# Side-chain changes in an antibody Fv against a Mycobacteriales thioesterase

A phenylalanine projects from a helix near the N terminus of the target, a thioesterase domain-containing protein from Mycobacteriales. Its ring lies among acidic residues, close to a loop carrying arginine, aspartate and proline. All structures and binding outcomes here are computational predictions, and none has been measured.

Target: MTADIFELFELIGYRDAPGSDDEAVVELPVARHVVNTNGGLQGGLLATLVDTAAGKLAMRQLPPGHSVVTSDLNLRYLRPVTAGAARAVARLVHSGKRSMVIQVEIFTVPDNDLAVVASVSFAKIRVKEAAT

Starting Fv: VH: QVQLVQSGAEVKKPGASVKVSCKASGYWFKYYKMHWVRQAPGQGLEWMGYIIPLSGYTKYAQNFQDRVTMTRDTSISTAYMELSRLRSDDTAVYYCARGQEYPFFNRNGYWGQGTTVTVSS VL: DIVMSQSPSSLSASVGDRVTITCKSSQSLNESYTDYYGLAWYQQKPGKSPKLLIYWANKLQSGVPDRFSGSGSGTDFTLTISSLQPEDFATYYCQQYFSPPTFGQGTKLEIK

Predicted structure:
């Protein structure tokens, strides 16, 4: 039996949420298995939440057979998320020929307090598909 | 233009297996879940499960868990659903449907044309 | 599994009528601290595959006419067609995707 990253994300609890046409929204609920010793959502899991929300938005921008790889991820943690959920909201800042920059903010749910500010840079790549 | 094109109709006897194919085009096959949904004659829609083409990870509806196998071949952008130990009440139209971007649970915006499977002695 | 119950099972109406179809879930389709719901509506015509109309309970899918709308919260959801057109006679399904997907049994909309 082989676990993959998508099984891991499901077990952690990352989930989709509604956003406007120009936003991508992903959430991570607070649960015992995802908090640090102080009871806040683990910082690395919040970084993964940022990257996931940014990647969701980036993939919408691209034609078939194209993808992105993260070239830079910068976060500032402003307050812990200790209850409810973390809601990451991604918005496009810039899309060039070979790169994208996406701003991501994480808010507490339901209180809607800003918990993280982040910037994600992607390199655009073409993904090879095997011919048939 | 997103398209899902399924294999042709099948007639099977009880106890046999059937393998339905679904060829995708117009999007990056690897990054979207592929769901399978069936519809018995005169009945509603019944979710069977999904596969994530990138990893091959599957999740099956509980009542199909023992009999269904979902696979894919990313080299030809094709998903497969195999149902074994067929019974007459497995007679249905079987659909593939593209879900949302992984890792999310899904509504299905794009559907194949359906594959009729008839199970009779 | 979350059970989805639709009503009515069938409905007769005339072109131009306003039609309302309801869907009830066996449990809430949201976390207690959110107000958005993992609920979709599909249209299916005989011999055709389903077509997505509404998602997140009230968001209109691209390319769907604005005479279709969705509403509801918690466990109670409604699809409304504000003025029926000839092409709207079909079977309608709700589907939850808050958990592993389940569908309602369908509502057949027929010409009177």
């Amino acid at each position: 039996m082989t676990a993959d990253i998508f099984e891991l994300f499901e077990l952690i609890g990352y989930r989709d949420a509604p956003g406007s046409d120009d936003e991508a929204v992903v959430e991570l609920p607070v649960a015992r298995h995802v908090v640090n010793t102080n009871g806040g959502l683990q910082g690395g899991l919040l970084a993964t939440l940022v990257d996931t929300a940014a990647g969701k938005l980036a993939m919408r921008q691209l034609p078939p057979g194209h993808s992105v790889v993260t070239s830079d991820l910068n976060l500032r943690y402003l307050r812990p998320v200790t209850a409810g959920a973390a809601r990451a909201v991604a918005r496009l800042v810039h899309s060039g020929k070979r790169s994208m920059v996406i701003q991501v903010e994480i808010f507490t749910v339901p209180d809607n307090d800003l918990a993280v500010v982040a910037s994600v840079s992607f390199a655009k790549i073409r993904v090879k598909e095997a011919a048939t | 233009q997103v398209q899902l094109v399924q294999s042709g109709a099948e007639v099977k006897k009880p106890g046999a297996s059937v393998k339905v194919s679904c060829k995708a085009s117009g999007y990056w096959f690897k990054y979207y879940k592929m769901h399978w949904v069936r519809q018995a004659p005169g009945q509603g829609l019944e979710w069977m499960g999904y596969i994530i083409p990138l990893s091959g990870y599957t999740k099956y509806a509980q009542n199909f868990q023992d009999r269904v196998t979902m696979t894919r071949d990313t080299s030809i952008s094709t998903a497969y659903m195999e149902l074994s130990r067929l019974r007459s009440d497995d007679t249905a139209v079987y659909y593939c449907a593209r879900g949302q971007e992984y890792p999310f649970f899904n509504r299905n915006g794009y559907w194949g044309q359906g594959t009729t499977v008839t199970v009779s002695s | 599994d979350i059970v989805m119950s639709q009503s009515p099972s069938s409905l007769s109406a005339s072109v131009g009528d306003r039609v309302t179809i309801t869907c009830k879930s066996s449990q809430s389709l949201n976390e207690s601290y959110t107000d958005y719901y993992g609920l979709a509506w599909y249209q299916q015509k005989p011999g055709k595959s389903p077509k997505l109309l509404i998602y997140w309970a009230n968001k209109l899918q691209s390319g769907v006419p604005d005479r279709f709308s969705g509403s509801g919260s918690g466990t109670d959801f409604t699809l409304t067609i504000s003025s029926l057109q000839p092409e709207d006679f079909a079977t309608y399904y709700c589907q939850q995707y808050f958990s592993p997907p389940t569908f309602g049994q369908g509502t057949k909309l027929e010409i009177k």

The prefixes H: and L: mark the binder's heavy and light chains, each numbered sequentially, and target residues have no prefix. Each round modifies the parent, the best design so far.

## Round 1: H:Q100H, H:F105Y, L:E31Y

Together, H:Q100H, H:F105Y and L:E31Y rank far worse than the parent. Neither heavy-chain position steadily touches the target beforehand, whereas L:Glu31 forms a salt bridge with Arg15 that tyrosine cannot reproduce. The variant cannot be placed reliably, so its own contacts are unknown.

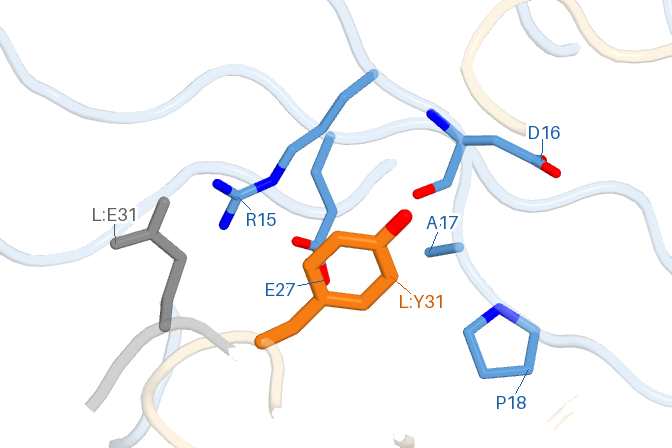
L:E31Y laid onto the parent's pose near Arg15 and Glu27, with the old side chain gray, the new one orange and target residues blue. The close-ups each come from a single predicted structure, whose polar contacts are dashed; the discussion ignores those that don't recur across predictions.

## Round 2: H:Q100K, L:W56Q

H:Q100K with L:W56Q is predicted to diminish binding greatly. L:Trp56 in CDR-L2 rests against Asp16, Ala17 and Pro18, and glutamine lacks its broad ring. That loss may matter, but no dependable pose emerges to confirm it.

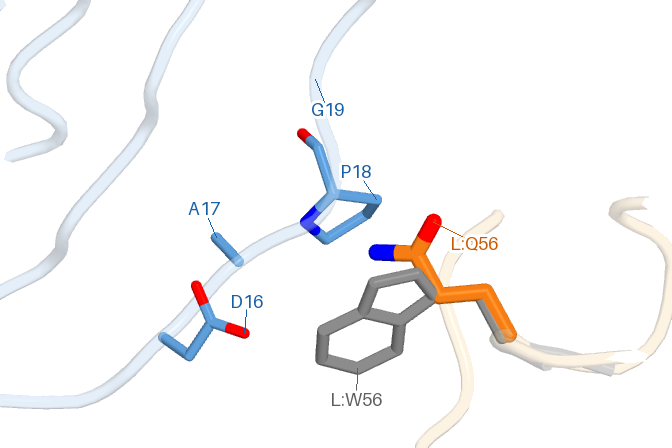
L:W56Q laid onto the parent's pose beside Asp16, Ala17 and Pro18.

## Round 3: H:Y57Q, H:Y102N, H:F104Y

The set H:Y57Q, H:Y102N and H:F104Y is predicted to be very harmful. It removes the rings that meet Glu7 and Phe6, and adds a hydroxyl where H:Phe104 sits among Arg15, Asp16, Val26 and Thr52. The resulting pose is too uncertain to interpret.

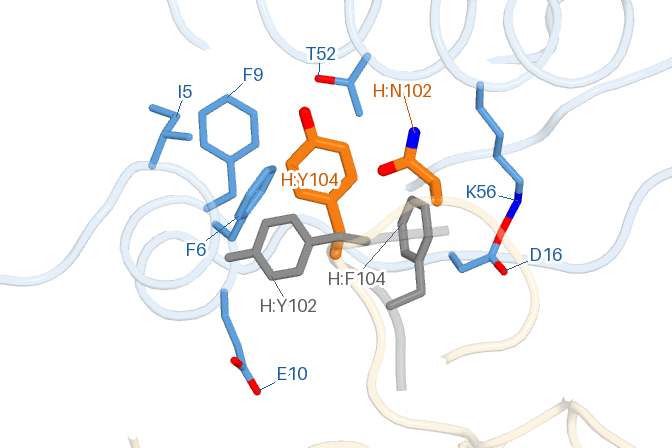
H:F104Y and H:Y102N near Phe6, Asp16 and Thr52.

## Round 4: H:K59R, H:Y102N, H:F104L

With H:K59R, H:Y102N and H:F104L, the design ranks worse. The salt bridge from H:Lys59 to Glu10 fades to a glancing contact, and H:Asn102 brushes Lys56 where tyrosine lay against Phe6. H:Leu104 only skims Tyr14, Asp16, Val26 and Thr52, suggesting a looser fit for CDR-H3.

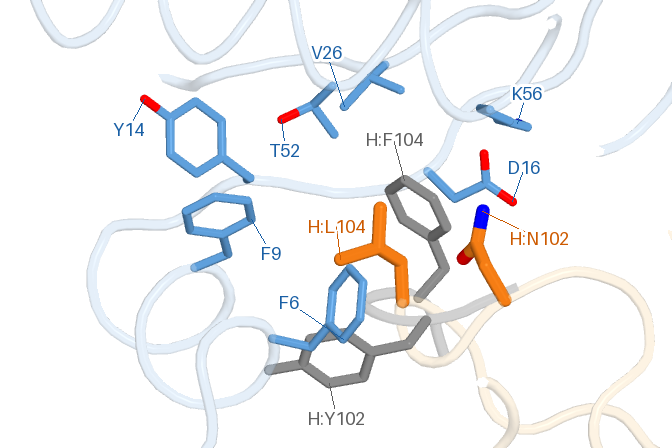
H:F104L and H:Y102N with Phe6, Val26, Thr52 and Lys56.

## Round 5: H:K30S, H:L54M

H:K30S and H:L54M are jointly predicted to be helpful, and both enter the parent. Where lysine grazed Glu129, H:Ser30 hydrogen-bonds to it through backbone and side chain. H:Met54 loses leucine's faint touch on Phe6, but H:Lys33 and H:Tyr50 now meet that ring, and H:Trp28 reaches Glu129. The new hydrogen bonding plausibly contributes, although neither change is tested alone.

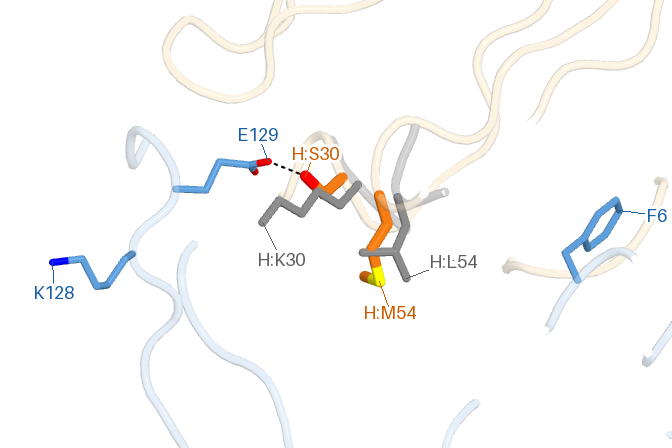
H:K30S and H:L54M with Phe6, Lys128 and Glu129.

## Round 6: H:Y50W, L:F98Y

Adding H:Y50W and L:F98Y is predicted to be harmless but brings no gain, so the parent stands. Tryptophan preserves the packing against Phe6. L:Tyr98 gives up phenylalanine's packing and backbone hydrogen bond with Arg15, while L:Tyr36 gains a hydrogen bond there, perhaps in compensation.

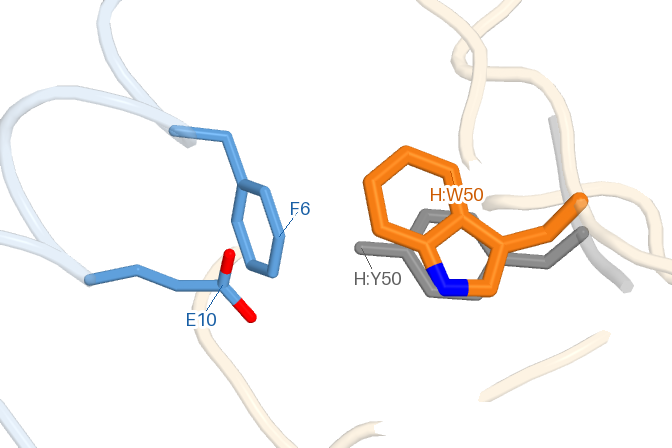
H:Y50W beside Phe6 and Glu10.

## Round 7: H:W28T, H:S30L, H:Y31R, L:G38Y

The combination of H:W28T, H:S30L, H:Y31R and L:G38Y is predicted to boost binding and becomes the parent. L:Tyr38 reaches the backbone of Asp16 with a hydrogen bond, where glycine made no lasting contact. Glu7 gains a salt bridge from H:Lys33 and a hydrogen bond from H:Tyr50.

These gains may outweigh the losses in CDR-H1. H:Thr28 bonds to Glu129 through its backbone but lacks tryptophan's packing on Met59, Ser67 and Val127. H:Leu30 releases Glu129, and H:Arg31 merely grazes Phe6 and Met59.

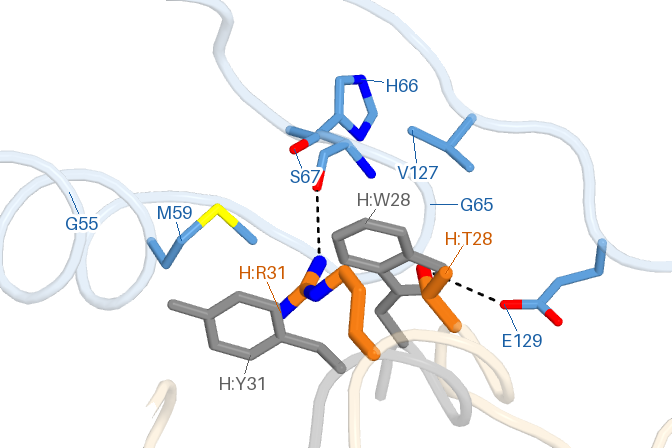
H:W28T and H:Y31R near Met59, Ser67, Val127 and Glu129.

## Round 8: H:F104L, L:E31Y

Pairing H:F104L with L:E31Y is predicted to be harmful. Leucine lies against Glu10, Tyr14 and Arg15, leaving Asp16, Val26 and Thr52. L:Tyr31 still touches Arg15 but offers no opposing charge. Either loss could account for the decline.

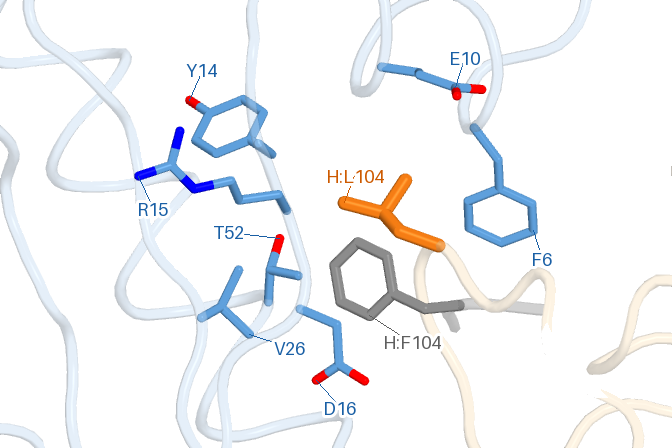
H:F104L among Glu10, Tyr14, Arg15, Val26 and Thr52.

## Round 9: L:W56N, L:F98W

The variant carrying L:W56N and L:F98W ranks far worse. L:Trp98 retains the contacts with Arg15, but small, polar L:Asn56 scarcely reaches Pro18 on the loop that tryptophan covered. Position L:56 is thus the likelier cause, although heavy-chain bonds to Glu7 also disappear.

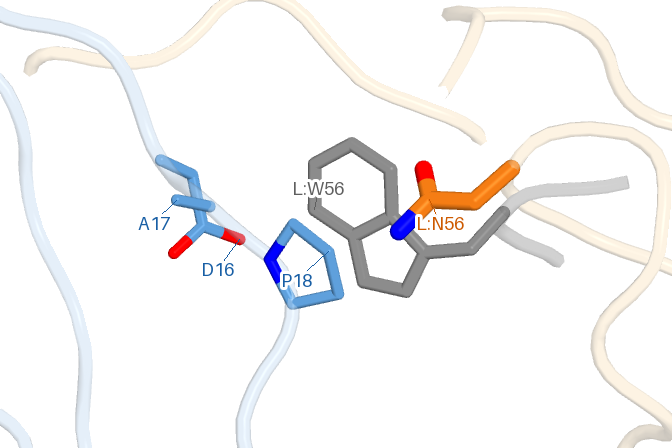
L:W56N beside Asp16, Ala17 and Pro18.

## Round 10: H:Y50A, H:Y57F, L:Y33Q

Replacing tyrosines through H:Y50A, H:Y57F and L:Y33Q is predicted to diminish binding. Alanine loses the packing and hydrogen bond to Glu7. H:Phe57 stays on Asp4 and Glu7, exchanging Thr2 for Phe6. L:Gln33 meets Pro110 in place of Pro29, Ala85 and Val109, a nonpolar patch that probably prefers a ring.

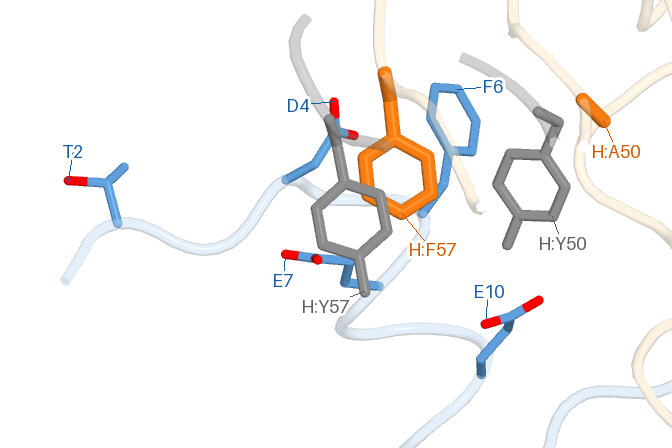
H:Y57F and H:Y50A with Thr2, Asp4, Phe6 and Glu7.

## Round 11: H:R31I, H:S55R, H:F104W, L:W56M

H:R31I, H:S55R, H:F104W and L:W56M together rank far worse. H:Ile31 settles on Met59, but H:Arg55 loses serine's hydrogen bond to Asp4 despite its complementary charge. The bulkier H:Trp104 keeps Thr52 and trades its other partners for Phe9 and Tyr14. L:Met56 retains only Pro18, again suggesting that this loop needs a broad, flat partner.

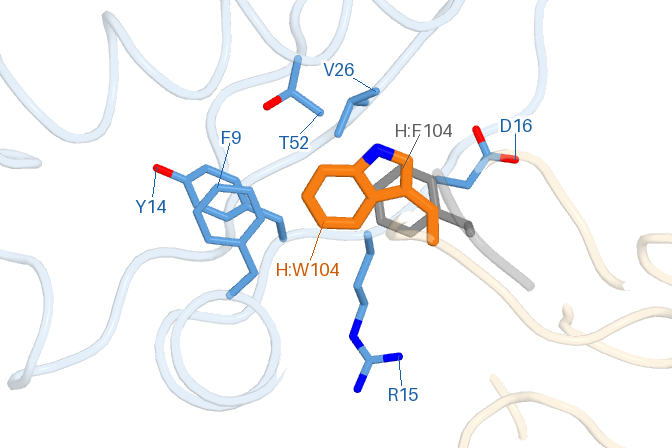
H:F104W among Phe9, Tyr14, Val26 and Thr52.

## Round 12: H:K33H, H:Y50R, L:Y36R

Introducing H:K33H, H:Y50R and L:Y36R is predicted to be harmful. Both heavy-chain positions lose their bonds to Glu7, with histidine resting on Phe6 and arginine just brushing it. L:Arg36 replaces a hydrogen bond to Glu27 with a salt bridge but leaves Ala17. The new ion pair apparently cannot offset these losses.

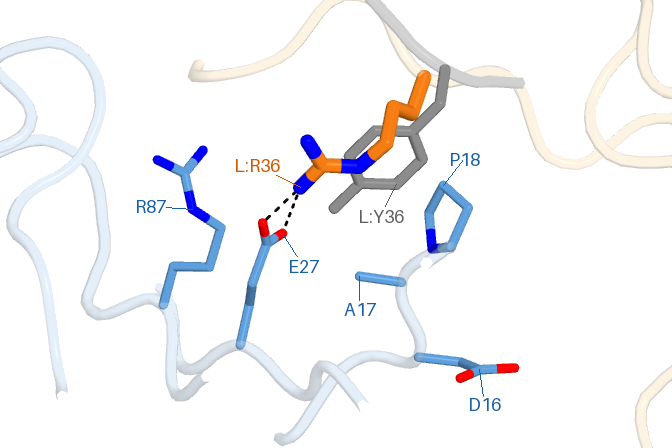
L:Y36R near Ala17, Pro18 and Glu27.

## Round 13: H:S55W, L:Y36L

With H:S55W and L:Y36L, the design ranks worse. H:Trp55 meets Phe6 instead of Asp4, and L:Leu36 keeps Ala17 and Pro18 but cannot bond to Glu27. Each change removes a hydroxyl paired with a carboxylate, which nonpolar contact seemingly does not replace.

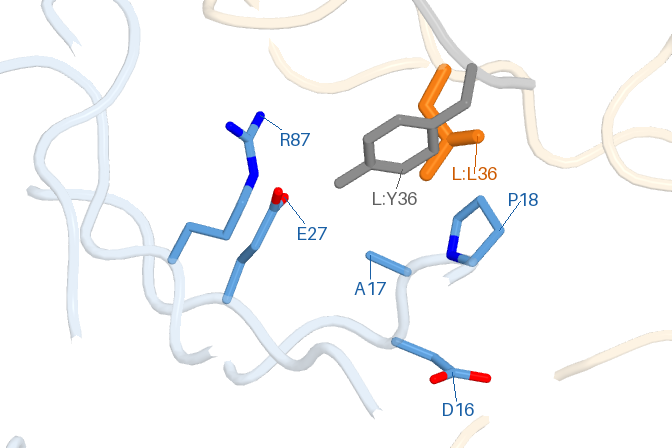
L:Y36L near Ala17, Pro18 and Glu27.

## Round 14: H:T28N, H:F104L

H:T28N plus H:F104L is predicted to diminish binding. H:Asn28 exchanges Glu129 for Pro64 and a hydrogen bond to the backbone of His66, while H:Leu104 misses Val26 and Thr52. The Fv also shifts and loses bonds to Glu7, so the cost may be spread across the interface.

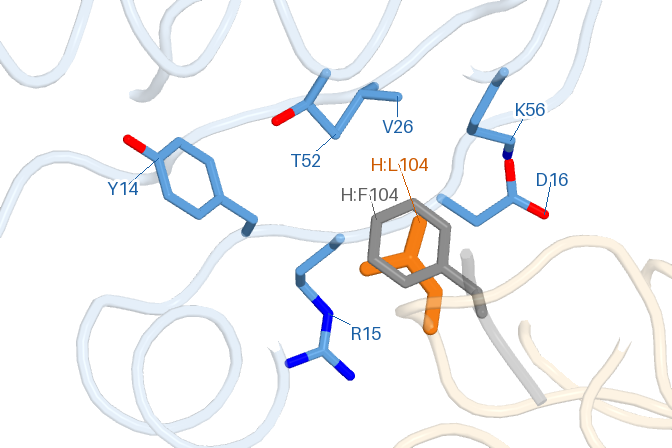
H:F104L with Tyr14, Arg15, Asp16, Val26 and Thr52.

## Round 15: H:R31Y, H:F105D, H:N108L

Combining H:R31Y, H:F105D and H:N108L is predicted to be helpful, and all are kept. Where arginine made only faint contact, the restored tyrosine lies against Met59, Ser67 and Val127 and hydrogen-bonds to Ser67. H:Phe104 gains Phe6, Phe9 and Glu10 while leaving Arg15 and Val26.

H:Asp105 gives up packing on Phe6 and approaches the like-charged Asp16, and position H:108 has no stable target contact before or after. The contacts suggest a benefit from tyrosine but explain none from these other changes.

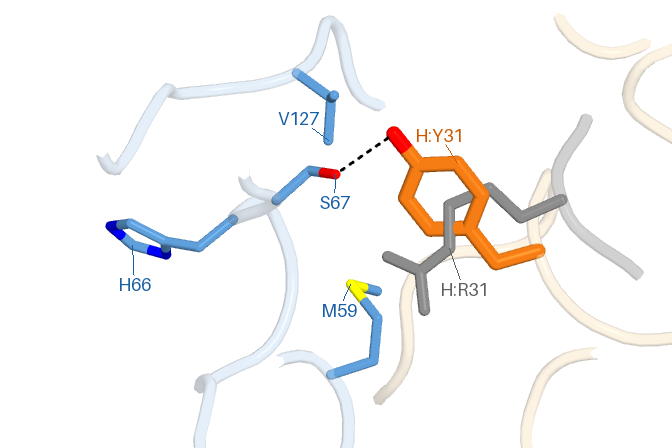
H:R31Y beside Met59, Ser67 and Val127.

## The resulting design

The round 15 variant is the best overall and ranks far better than the start. Its net changes are H:W28T, H:K30L, H:L54M, H:F105D, H:N108L and L:G38Y.

Final Fv: VH: QVQLVQSGAEVKKPGASVKVSCKASGYTFLYYKMHWVRQAPGQGLEWMGYIIPMSGYTKYAQNFQDRVTMTRDTSISTAYMELSRLRSDDTAVYYCARGQEYPFDNRLGYWGQGTTVTVSS VL: DIVMSQSPSSLSASVGDRVTITCKSSQSLNESYTDYYYLAWYQQKPGKSPKLLIYWANKLQSGVPDRFSGSGSGTDFTLTISSLQPEDFATYYCQQYFSPPTFGQGTKLEIK

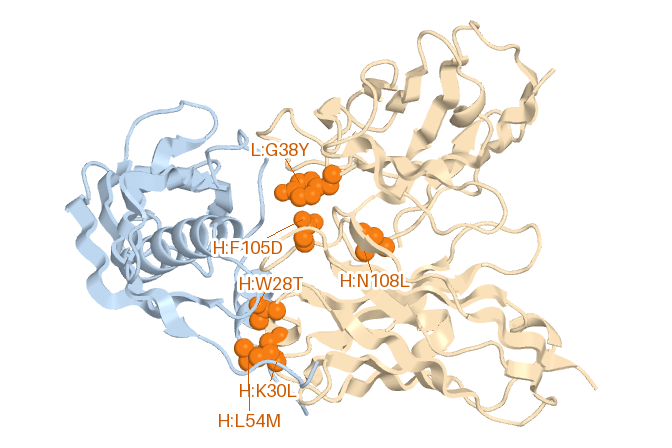
The final complex, with the target pale blue, the binder pale orange and side chains that differ from the start as orange spheres.

## What this target wants from a binder

Because the changes come in groups, preferences at single positions are inferences. The predictions most consistently favor phenylalanine at H:104, between the Phe6 helix, Asp16 and Thr52, and tryptophan at L:56, across Asp16 to Pro18. Aromatic packing continues with H:Tyr102 on Phe6, H:Tyr31 on Met59, H:Tyr57 along the N terminus and L:Tyr33 on Pro29 and Val109.

Around these rings, the predictions favor matched polar groups. Hydroxyl-bearing H:Ser55, H:Tyr50, L:Tyr36 and L:Tyr38 serve Asp4, Glu7, Glu27 and the Asp16 backbone, respectively. H:Lys33 and H:Lys59 face the acidic helix, and L:Glu31 faces Arg15.

The predictions disfavor designs that shrink L:Trp56, put leucine, tyrosine or tryptophan at H:104, or trade the hydroxyl-bearing residues at H:50, H:55 and L:36 for nonpolar side chains or arginine, even beside an acid.